Side-chain substitutions in a minibinder against a Methanospirillum tetratricopeptide repeat protein

The site on this tetratricopeptide repeat protein from Methanospirillum sp. confronts a binder with mixed chemistry. Its helices display alanine, proline, leucine, isoleucine and tyrosine side chains, with acidic and basic residues nearby. A partner has to cover the nonpolar surface while leaving the polar groups either paired or in contact with water. The binder examined here is a helical protein of 92 residues. Nothing was measured experimentally: all structures and all changes in binding are computed predictions.

Target sequence, which may be one domain of the protein: MLPAGIATASPGLEGPVVDAVSFYNQAVDAAENGSYEEALVLVDKSLQIKPDFYLAQITKAGLLSRKGDYDEAEVLLKKAEQNHKDNPYILAAMASLYIET

Starting binder sequence: SEKNKEIAREFLEKIIEVIKDQIKGPNDNLKEILEDIMDDMAKKLSEEREDDEDVEGEKKALRDFRDRMASALEKKSKDQLKDVIKRLEALL

Predicted starting complex, target first:
Amino acid sequence: MLPAGIATASPGLEGPVVDAVSFYNQAVDAAENGSYEEALVLVDKSLQIKPDFYLAQITKAGLLSRKGDYDEAEVLLKKAEQNHKDNPYILAAMASLYIET
Amino acid sequence: SEKNKEIAREFLEKIIEVIKDQIKGPNDNLKEILEDIMDDMAKKLSEEREDDEDVEGEKKALRDFRDRMASALEKKSKDQLKDVIKRLEALL
Repeated sequence: MLPAGIATASPGLEGPVVDAVSFYNQAVDAAENGSYEEALVLVDKSLQIKPDFYLAQITKAGLLSRKGDYDEAEVLLKKAEQNHKDNPYILAAMASLYIET
Repeated sequence: SEKNKEIAREFLEKIIEVIKDQIKGPNDNLKEILEDIMDDMAKKLSEEREDDEDVEGEKKALRDFRDRMASALEKKSKDQLKDVIKRLEALL
């Protein structure tokens, strides 16, 4: 059995929500409910655990764009593209950003 | 992978064509056209990999891209649309 409060890499395993996927899913849920500041906190926690989690990077870029922080969103997406070359979802996110600005 | 690069390039080229058509005049079906392009990309990507990644998260991202792109493109002037094309072509 796993002690409560110990961080794990597996989603929904023992203890509190402490893995990158769980924080990412919570961030998406918060964003869908219009809680954009909470979503940013949650997606940042996801990226602290797994810094190159491209879905979390895409979600953060979208949240930054909603705030009008387009330069910061672009820096994040370019970094994600370098770490995940030829990833079509990252390129789609970059296209969306360039269309919005 | 080379296949993912080709899928991404094809996606960008289709988006550029949508923008060129928007310059010619307003398109009542813009959101539907973008959705079709996104769905085609997602289908090709799912055929090229084993399905052990978070497909639902990817679908949510595509829906967000579709909505943002449609909203932004409808508001842009012809000169702004031409600038977007240049920026997207730099990604190719």

Substitutions always refer to the binder. Each mutant is built on, and compared with, the current lead, which is initially the starting design.

1. M41L+D54N+V84A alters Met41 in helix 2, which rests on target Pro88 and Tyr89, loop residue Asp54, against target Leu55, and Val84 in helix 4, against target Ile99. Predicted binding is essentially unchanged, and the starting design remains the current lead. Leu41 reaches only target Pro88, while Asn54 and Ala84 keep their predecessors' partners. The largely preserved contacts may explain the tolerance, although opposing effects could also cancel.

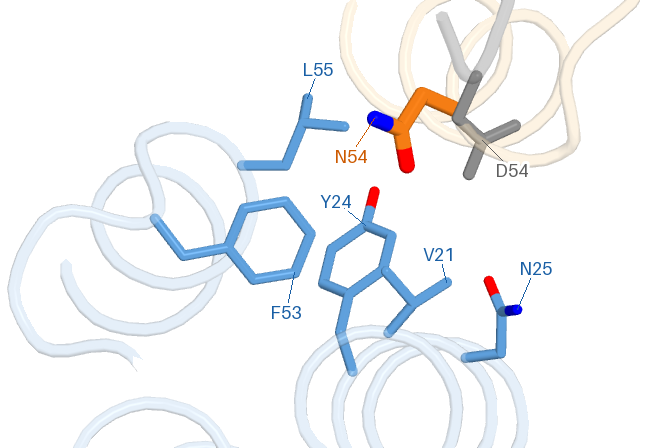
D54N is shown with the old side chain in gray, the new one in orange, and target Val21, Tyr24, Asn25, Phe53 and Leu55 in blue. Throughout, dashed lines are the polar contacts of just the one model drawn; the discussion ignores those that don't recur across predictions.

2. E58D+R68Y+L91R changes helices 3 and 4. Binder Glu58 hydrogen-bonds to target Tyr54 and touches Tyr89, binder Arg68 pairs with target Glu100 and bonds to the Gly62 backbone, and binder Leu91 lies against target Met94 and Tyr98. Predicted binding is far weaker, and the mutant is discarded. No reliable bound arrangement emerges, so there are no new contacts to interpret and no single substitution can be blamed.

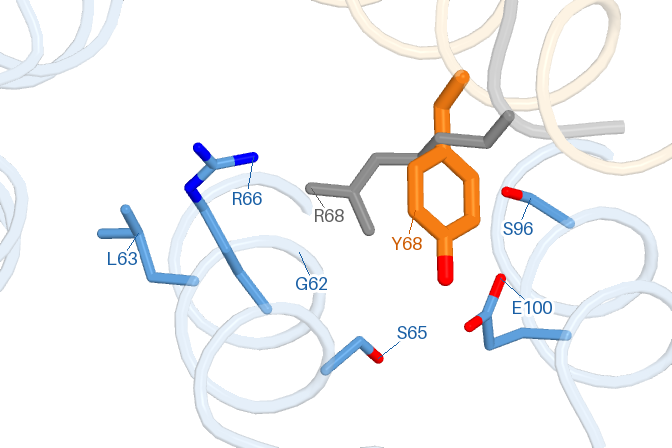
R68Y is shown with target Gly62, Arg66, Ser96 and Glu100.

3. K60R replaces a helix 3 lysine that lies against target Val28. Predicted affinity increases, and the mutant becomes the current lead. Arg60 retains that contact and forms salt bridges with target Asp29 and Glu32, while binder Glu58 gains a hydrogen bond to target Tyr89. The long side chain and broad guanidinium group of arginine probably engage this acidic patch more readily than lysine does.

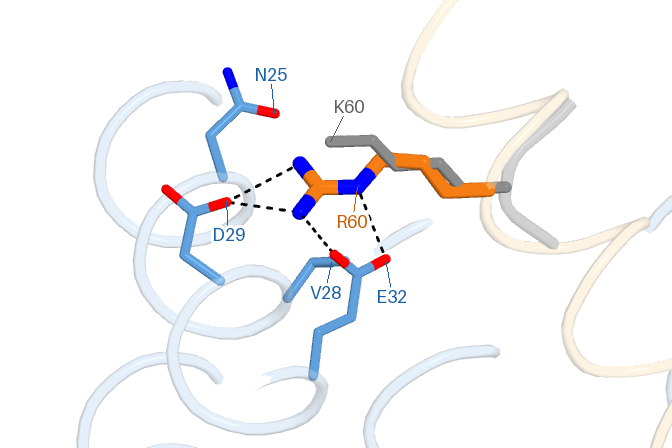
K60R is shown with target Asn25, Val28, Asp29 and Glu32.

4. M41L, on its own, exchanges the methionine resting on target Pro88 and Tyr89 for a branched residue. The mutant comes out behind in the prediction and is not kept. Leu41 only grazes target Pro88 and no longer meets Tyr89. Leucine's shorter reach is a plausible cause, although no net cost appears in mutant 1, so the effect seems to depend on the rest of the binder.

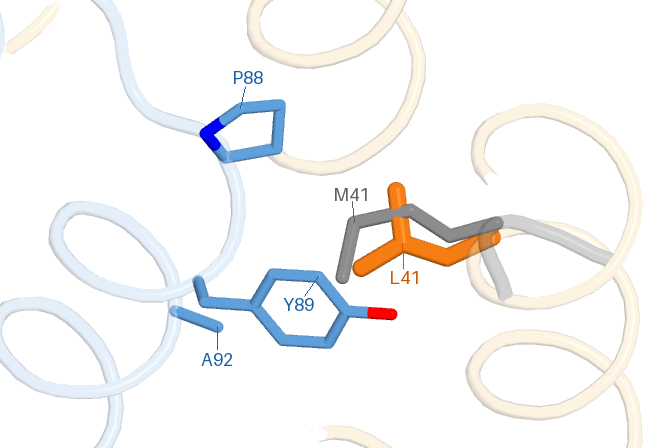
M41L is shown with target Pro88, Tyr89 and Ala92.

5. A42Y+G57W+V84F places aromatic rings at Ala42, which brushes target Tyr89, Gly57, whose backbone hydrogen-bonds to target Tyr24, and Val84, which touches target Ile99. Predicted affinity decreases sharply, and the current lead stands. Tyr42 gains nothing, Trp57 meets target Val21, Tyr24, Phe53 and Leu55 without the backbone bond, and Phe84 covers target Ala95, Tyr98 and Ile99. Binder Ile19, Glu58 and Phe65 each lose packing, suggesting that the combined bulk disturbs the fit elsewhere.

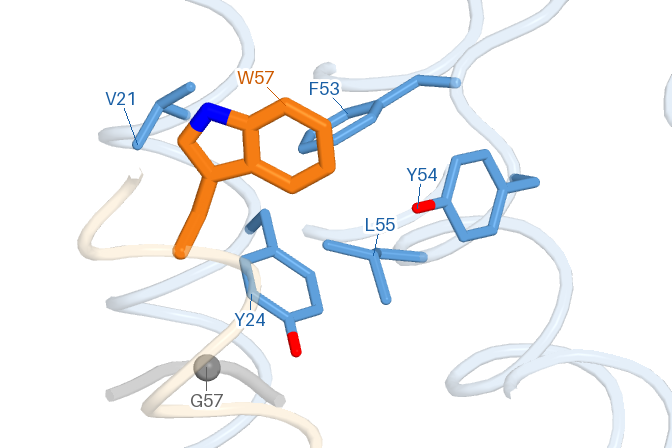
G57W is shown with target Val21, Tyr24, Phe53, Tyr54 and Leu55.

6. K5F replaces the helix 1 lysine that touches Asp86 in a target loop. Predicted affinity stays about level, and the lysine is retained. Phe5 leans on the same aspartate, which suggests that this contact depends little on a positive charge.

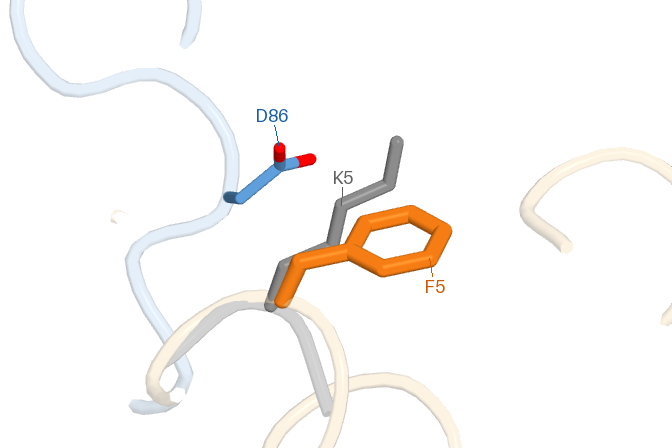
K5F is shown with target Asp86.

7. L12V+E58Q+F65W alters Leu12, which skims target Leu91 and Ala95, Glu58, hydrogen-bonded to target Tyr54 and Tyr89, and Phe65, seated on target Ile58, Ala92, Ala93 and Ser96. The combination is predicted to impair binding and is dropped. Val12 has no stable contact, whereas Gln58 preserves the hydrogen bonds. Trp65 leaves target Ile58 and Ala92 and extends toward Ala61, Gly62, Ser65 and Leu97. The larger ring may fit poorly, but its effect is not isolated.

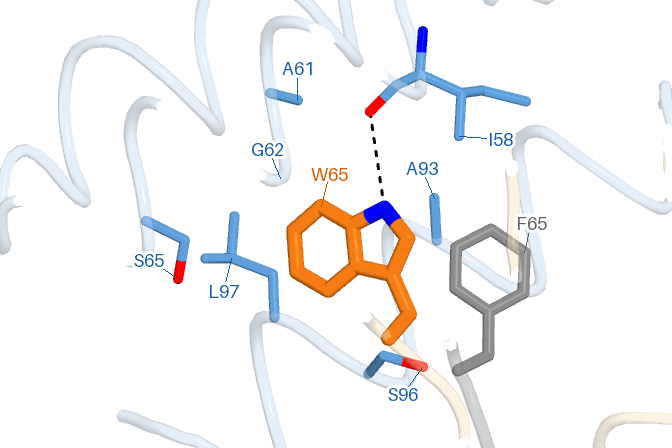
F65W is shown with target Ile58, Ala61, Gly62, Ser65, Ala93, Ser96 and Leu97.

8. L62M lengthens a helix 3 side chain that sits against target Tyr89. Predicted binding is weaker, so the leucine stays. Met62 reaches target Ala92 as well, but binder Phe65 loses that alanine, binder Met69 loses target Ala95, and binder Glu58 no longer bonds to target Tyr89. Methionine appears to gain its contact at the expense of its neighbors along the helix.

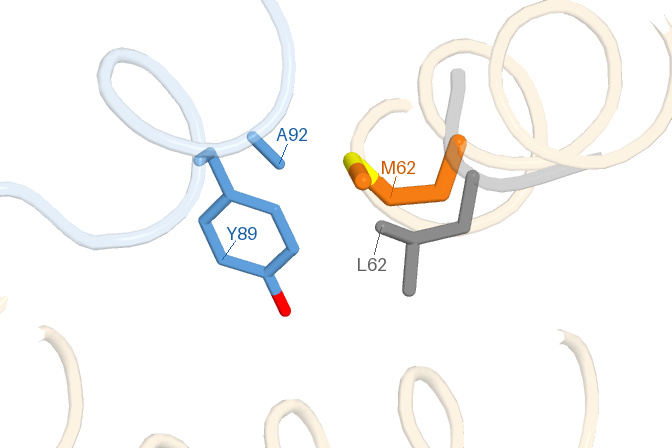
L62M is shown with target Tyr89 and Ala92.

9. E58D removes a methylene group from the glutamate that hydrogen-bonds to target Tyr54 and Tyr89 and also touches Leu55. Predicted affinity decreases, and the current lead is unchanged. Asp58 still touches target Tyr89 but bonds to neither tyrosine. Because the charge is the same, side-chain reach is the likely requirement here.

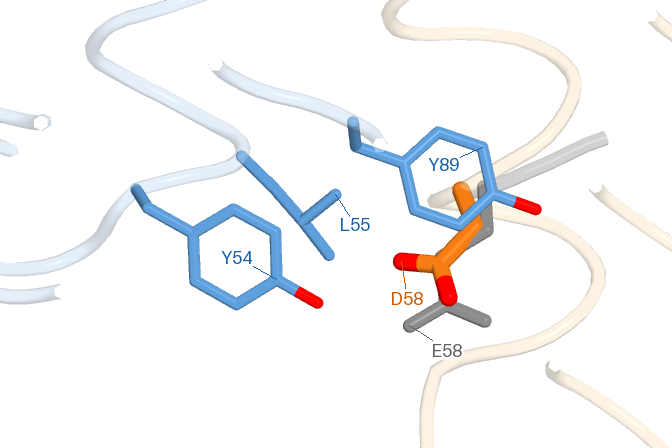
E58D is shown with target Tyr54, Leu55 and Tyr89.

10. G57E adds an acidic side chain in helix 3, where the glycine backbone hydrogen-bonds to target Tyr24. In the prediction this mutant comes out behind, and it is set aside. Glu57 touches the tyrosine without the backbone bond, and binder Phe65 and Met69 lose target Ala92 and Ala95, respectively. A side chain here may change how the helix settles on the target.

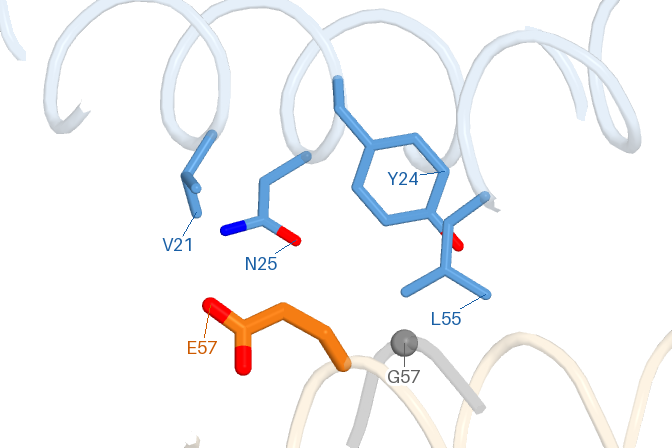
G57E is shown with target Val21, Tyr24, Asn25 and Leu55.

11. G57R puts a basic side chain on the same glycine beside target Tyr24. It is predicted to impair binding, and glycine is retained. Arg57 keeps the backbone bond and touches target Tyr24 and Leu55, yet binder Phe65 and Met69 again lose target Ala92 and Ala95. Since either charge is unfavorable, with or without the bond, added bulk is the likelier cause, which also fits the tryptophan in mutant 5.

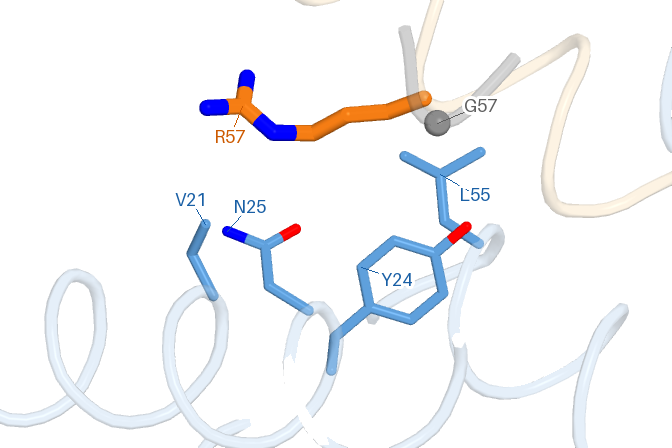
G57R is shown with target Val21, Tyr24, Asn25 and Leu55.

12. R60A truncates the arginine that touches target Val28 and pairs with Asp29 and Glu32. Predicted binding scarcely changes, and the current lead keeps its arginine. Ala60 makes only glancing contact, but binder Arg63 now pairs with target Glu32 and binder Asp64 with target Arg66. These salt bridges may compensate. Despite the gain in mutant 3, those made by Arg60 appear dispensable.

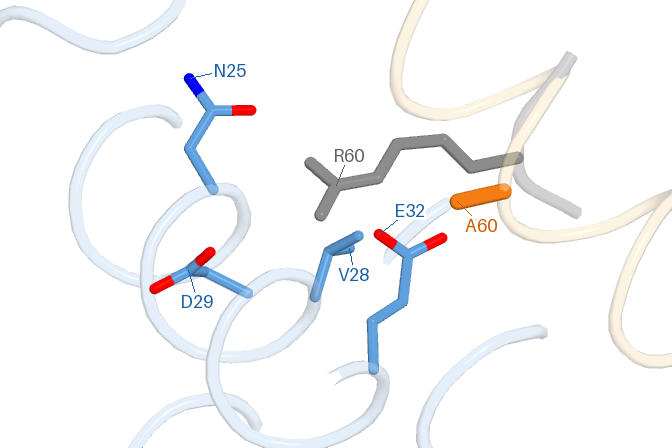
R60A is shown with target Asn25, Val28, Asp29 and Glu32.

13. L88W enlarges the helix 4 leucine nestled against target Ala95, Tyr98 and Ile99. Predicted binding is much weaker, and the substitution is rejected. Trp88 hydrogen-bonds to the backbone of target Ala95 but loses Tyr98, while binder Phe11, Ile19 and Met41 lose target Ala92, Ile99 and Pro88, respectively. The indole probably acts as a wedge, disrupting more packing than a hydrogen bond can repay.

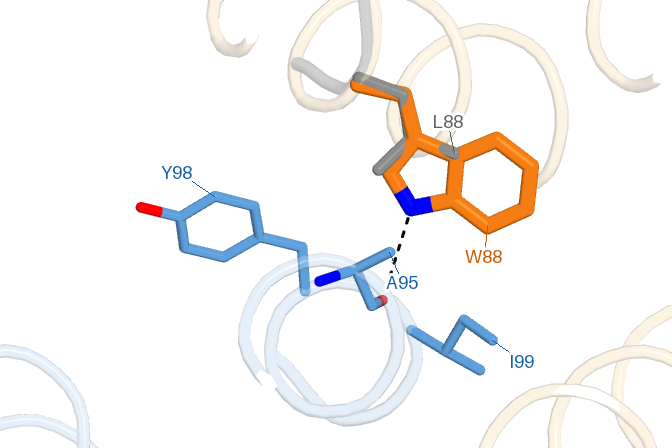
L88W is shown with target Ala95, Tyr98 and Ile99.

14. K5E+F65L+L88Y alters Lys5, beside target Asp86, Phe65, on target Ile58, Ala92, Ala93 and Ser96, and Leu88, on target Ala95, Tyr98 and Ile99. Predicted affinity decreases greatly, and none is carried forward. Glu5 brings like charges together, Leu65 keeps only the alanine contacts, and Tyr88 bonds to the backbone of target Ala95 while losing Tyr98, as tryptophan does. Repulsion, reduced coverage and crowding could each contribute.

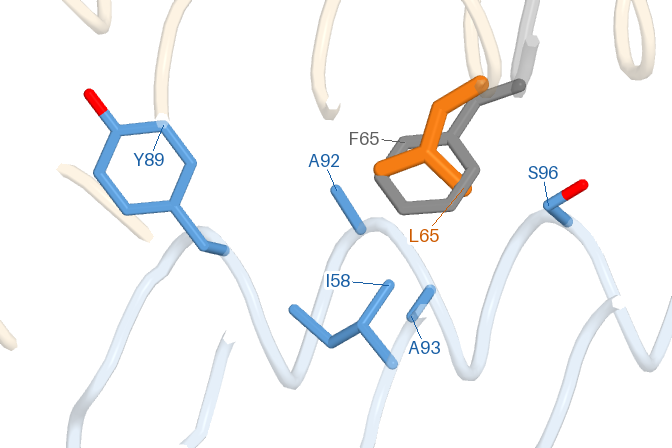
F65L is shown with target Ile58, Tyr89, Ala92, Ala93 and Ser96.

15. L45A trims a helix 2 leucine that lies on target Pro88 and Tyr89. Predicted binding is stronger, and this mutant, which also carries K60R, becomes the current lead. Ala45 touches only target Tyr89, binder Ala8 shifts from target Pro88 to Leu91, and binder Glu58 loses its bond to target Tyr89. The contacts do not readily explain the gain, though relief of crowding is possible.

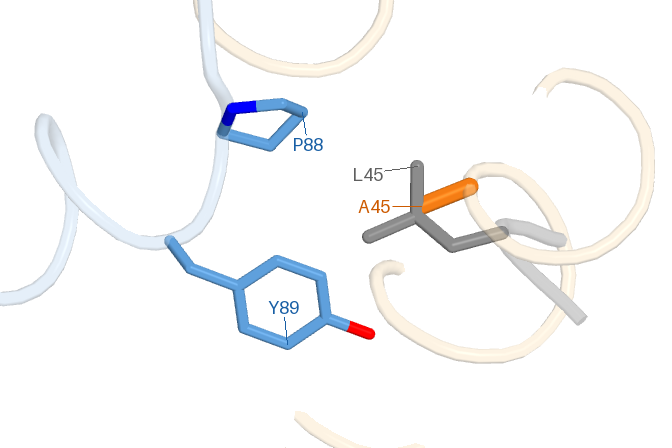
L45A is shown with target Pro88 and Tyr89.

16. L62M, now alongside Ala45, replaces the leucine against target Tyr89. The mutant comes out far behind in the prediction and is discarded. Met62 keeps the tyrosine contact, but binder Leu12 loses target Leu91 and binder Met69 again loses target Ala95. Leucine's branched shape seems preferred in both backgrounds, although these modest changes do not account for the size of the penalty.

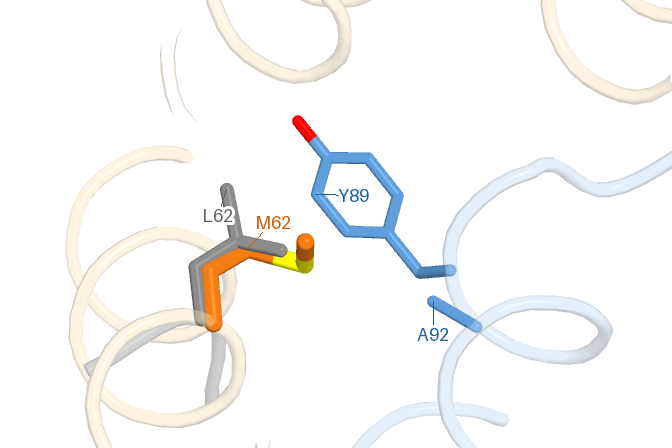
L62M is shown with target Tyr89 and Ala92.

17. R87K replaces a helix 4 arginine that lies against target Tyr98 and hydrogen-bonds to its backbone and to target Thr101. Predicted affinity is about the same, so the current lead stands. Lys87 keeps the packing but loses the hydrogen bonds. They apparently add little, perhaps because water can satisfy these groups at the end of the target chain.

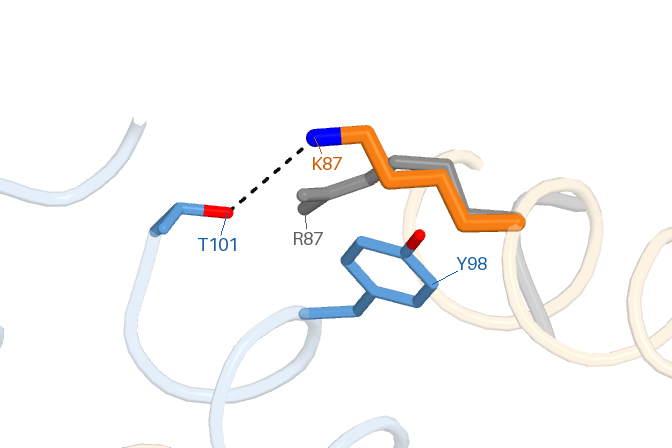
R87K is shown with target Tyr98 and Thr101.

18. M41L, in the Ala45 background, replaces the methionine spanning target Pro88 and Tyr89. The mutant draws level in the prediction, and methionine remains. Leu41 contacts target Pro88 alone, and binder Ala8 regains that proline. Compared with mutant 4, the smaller neighbor at binder position 45 may give leucine more room to settle.

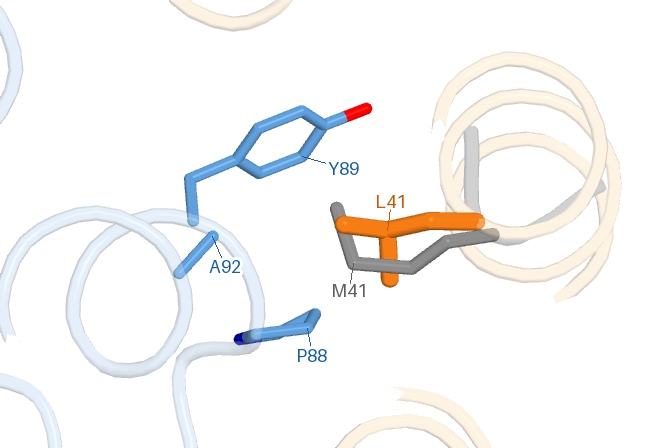
M41L is shown with target Pro88, Tyr89 and Ala92.

19. A8V+E58Q+R87K alters Ala8, which touches target Leu91, Glu58, which bonds to target Tyr54 and touches Leu55 and Tyr89, and Arg87, which bonds to target Tyr98 and Thr101. The combination is predicted to improve binding and becomes the current lead. Val8 spans target Asp86, Pro88 and Leu91, Gln58 bonds to target Tyr54 and Tyr89, and Lys87 simply rests on target Tyr98. Since R87K alone is neutral, wider valine packing or the restored tyrosine bond is the likelier source, but neither is isolated.

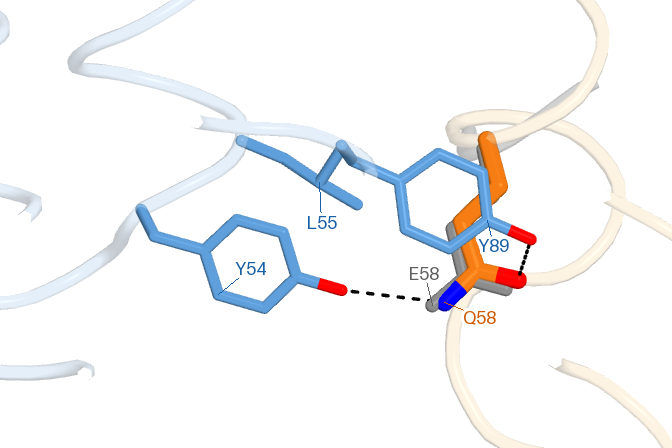
E58Q is shown with target Tyr54, Leu55 and Tyr89.

The best design overall is mutant 19, which differs from the start by A8V+L45A+E58Q+K60R+R87K. Its predicted binding is far stronger than that of the starting design, and its interface is modelled with confidence.

Final binder sequence: SEKNKEIVREFLEKIIEVIKDQIKGPNDNLKEILEDIMDDMAKKASEEREDDEDVEGQKRALRDFRDRMASALEKKSKDQLKDVIKKLEALL

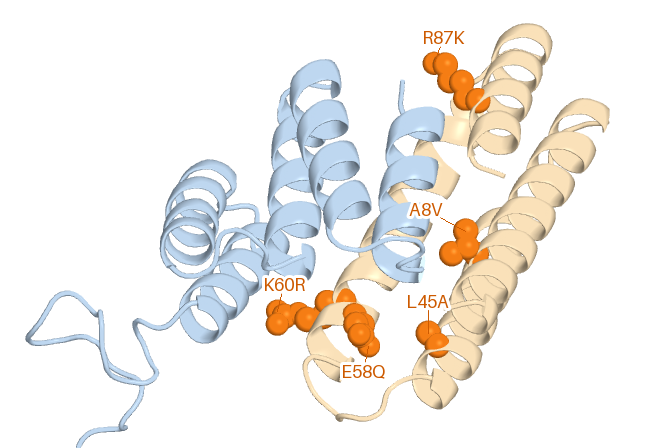
The whole final complex is shown with the target in pale blue, the binder in pale orange, and the side chains that differ from the start as orange spheres.

Against this target, the predictions favor closely fitted nonpolar side chains along the target helix running from Pro88 to Ile99. Binder Val8, Met41, Ala45 and Leu62 gather around target Pro88 and Tyr89. Binder Phe11, Phe65 and Met69 cover the alanine-rich middle, and binder Ile19, Ala72, Leu73, Val84, Leu88 and Leu91 enclose target Tyr98 and Ile99. Single substitutions support alanine at binder position 45, glycine at 57 and leucine at 62 and 88, with methionine the safer choice at 41. The case for valine at 8 and phenylalanine at 65 rests on contacts and combined mutants.

Among the binder's polar positions, the predictions favor a side chain at 58 long enough to hydrogen-bond to target Tyr54 and Tyr89, either glutamine or glutamate. Arginine is preferred over lysine at 60, facing target Asp29 and Glu32, although alanine does about as well. Binder Arg68 pairs with target Glu100 but is never varied alone, and positions 5 and 87 tolerate the single changes tried. The predictions disfavor a large side chain at 57, aspartate at 58, methionine at 62 and a bulky aromatic ring at 88. On this surface, extra contact made by a larger residue often comes with lost packing elsewhere and weaker predicted binding.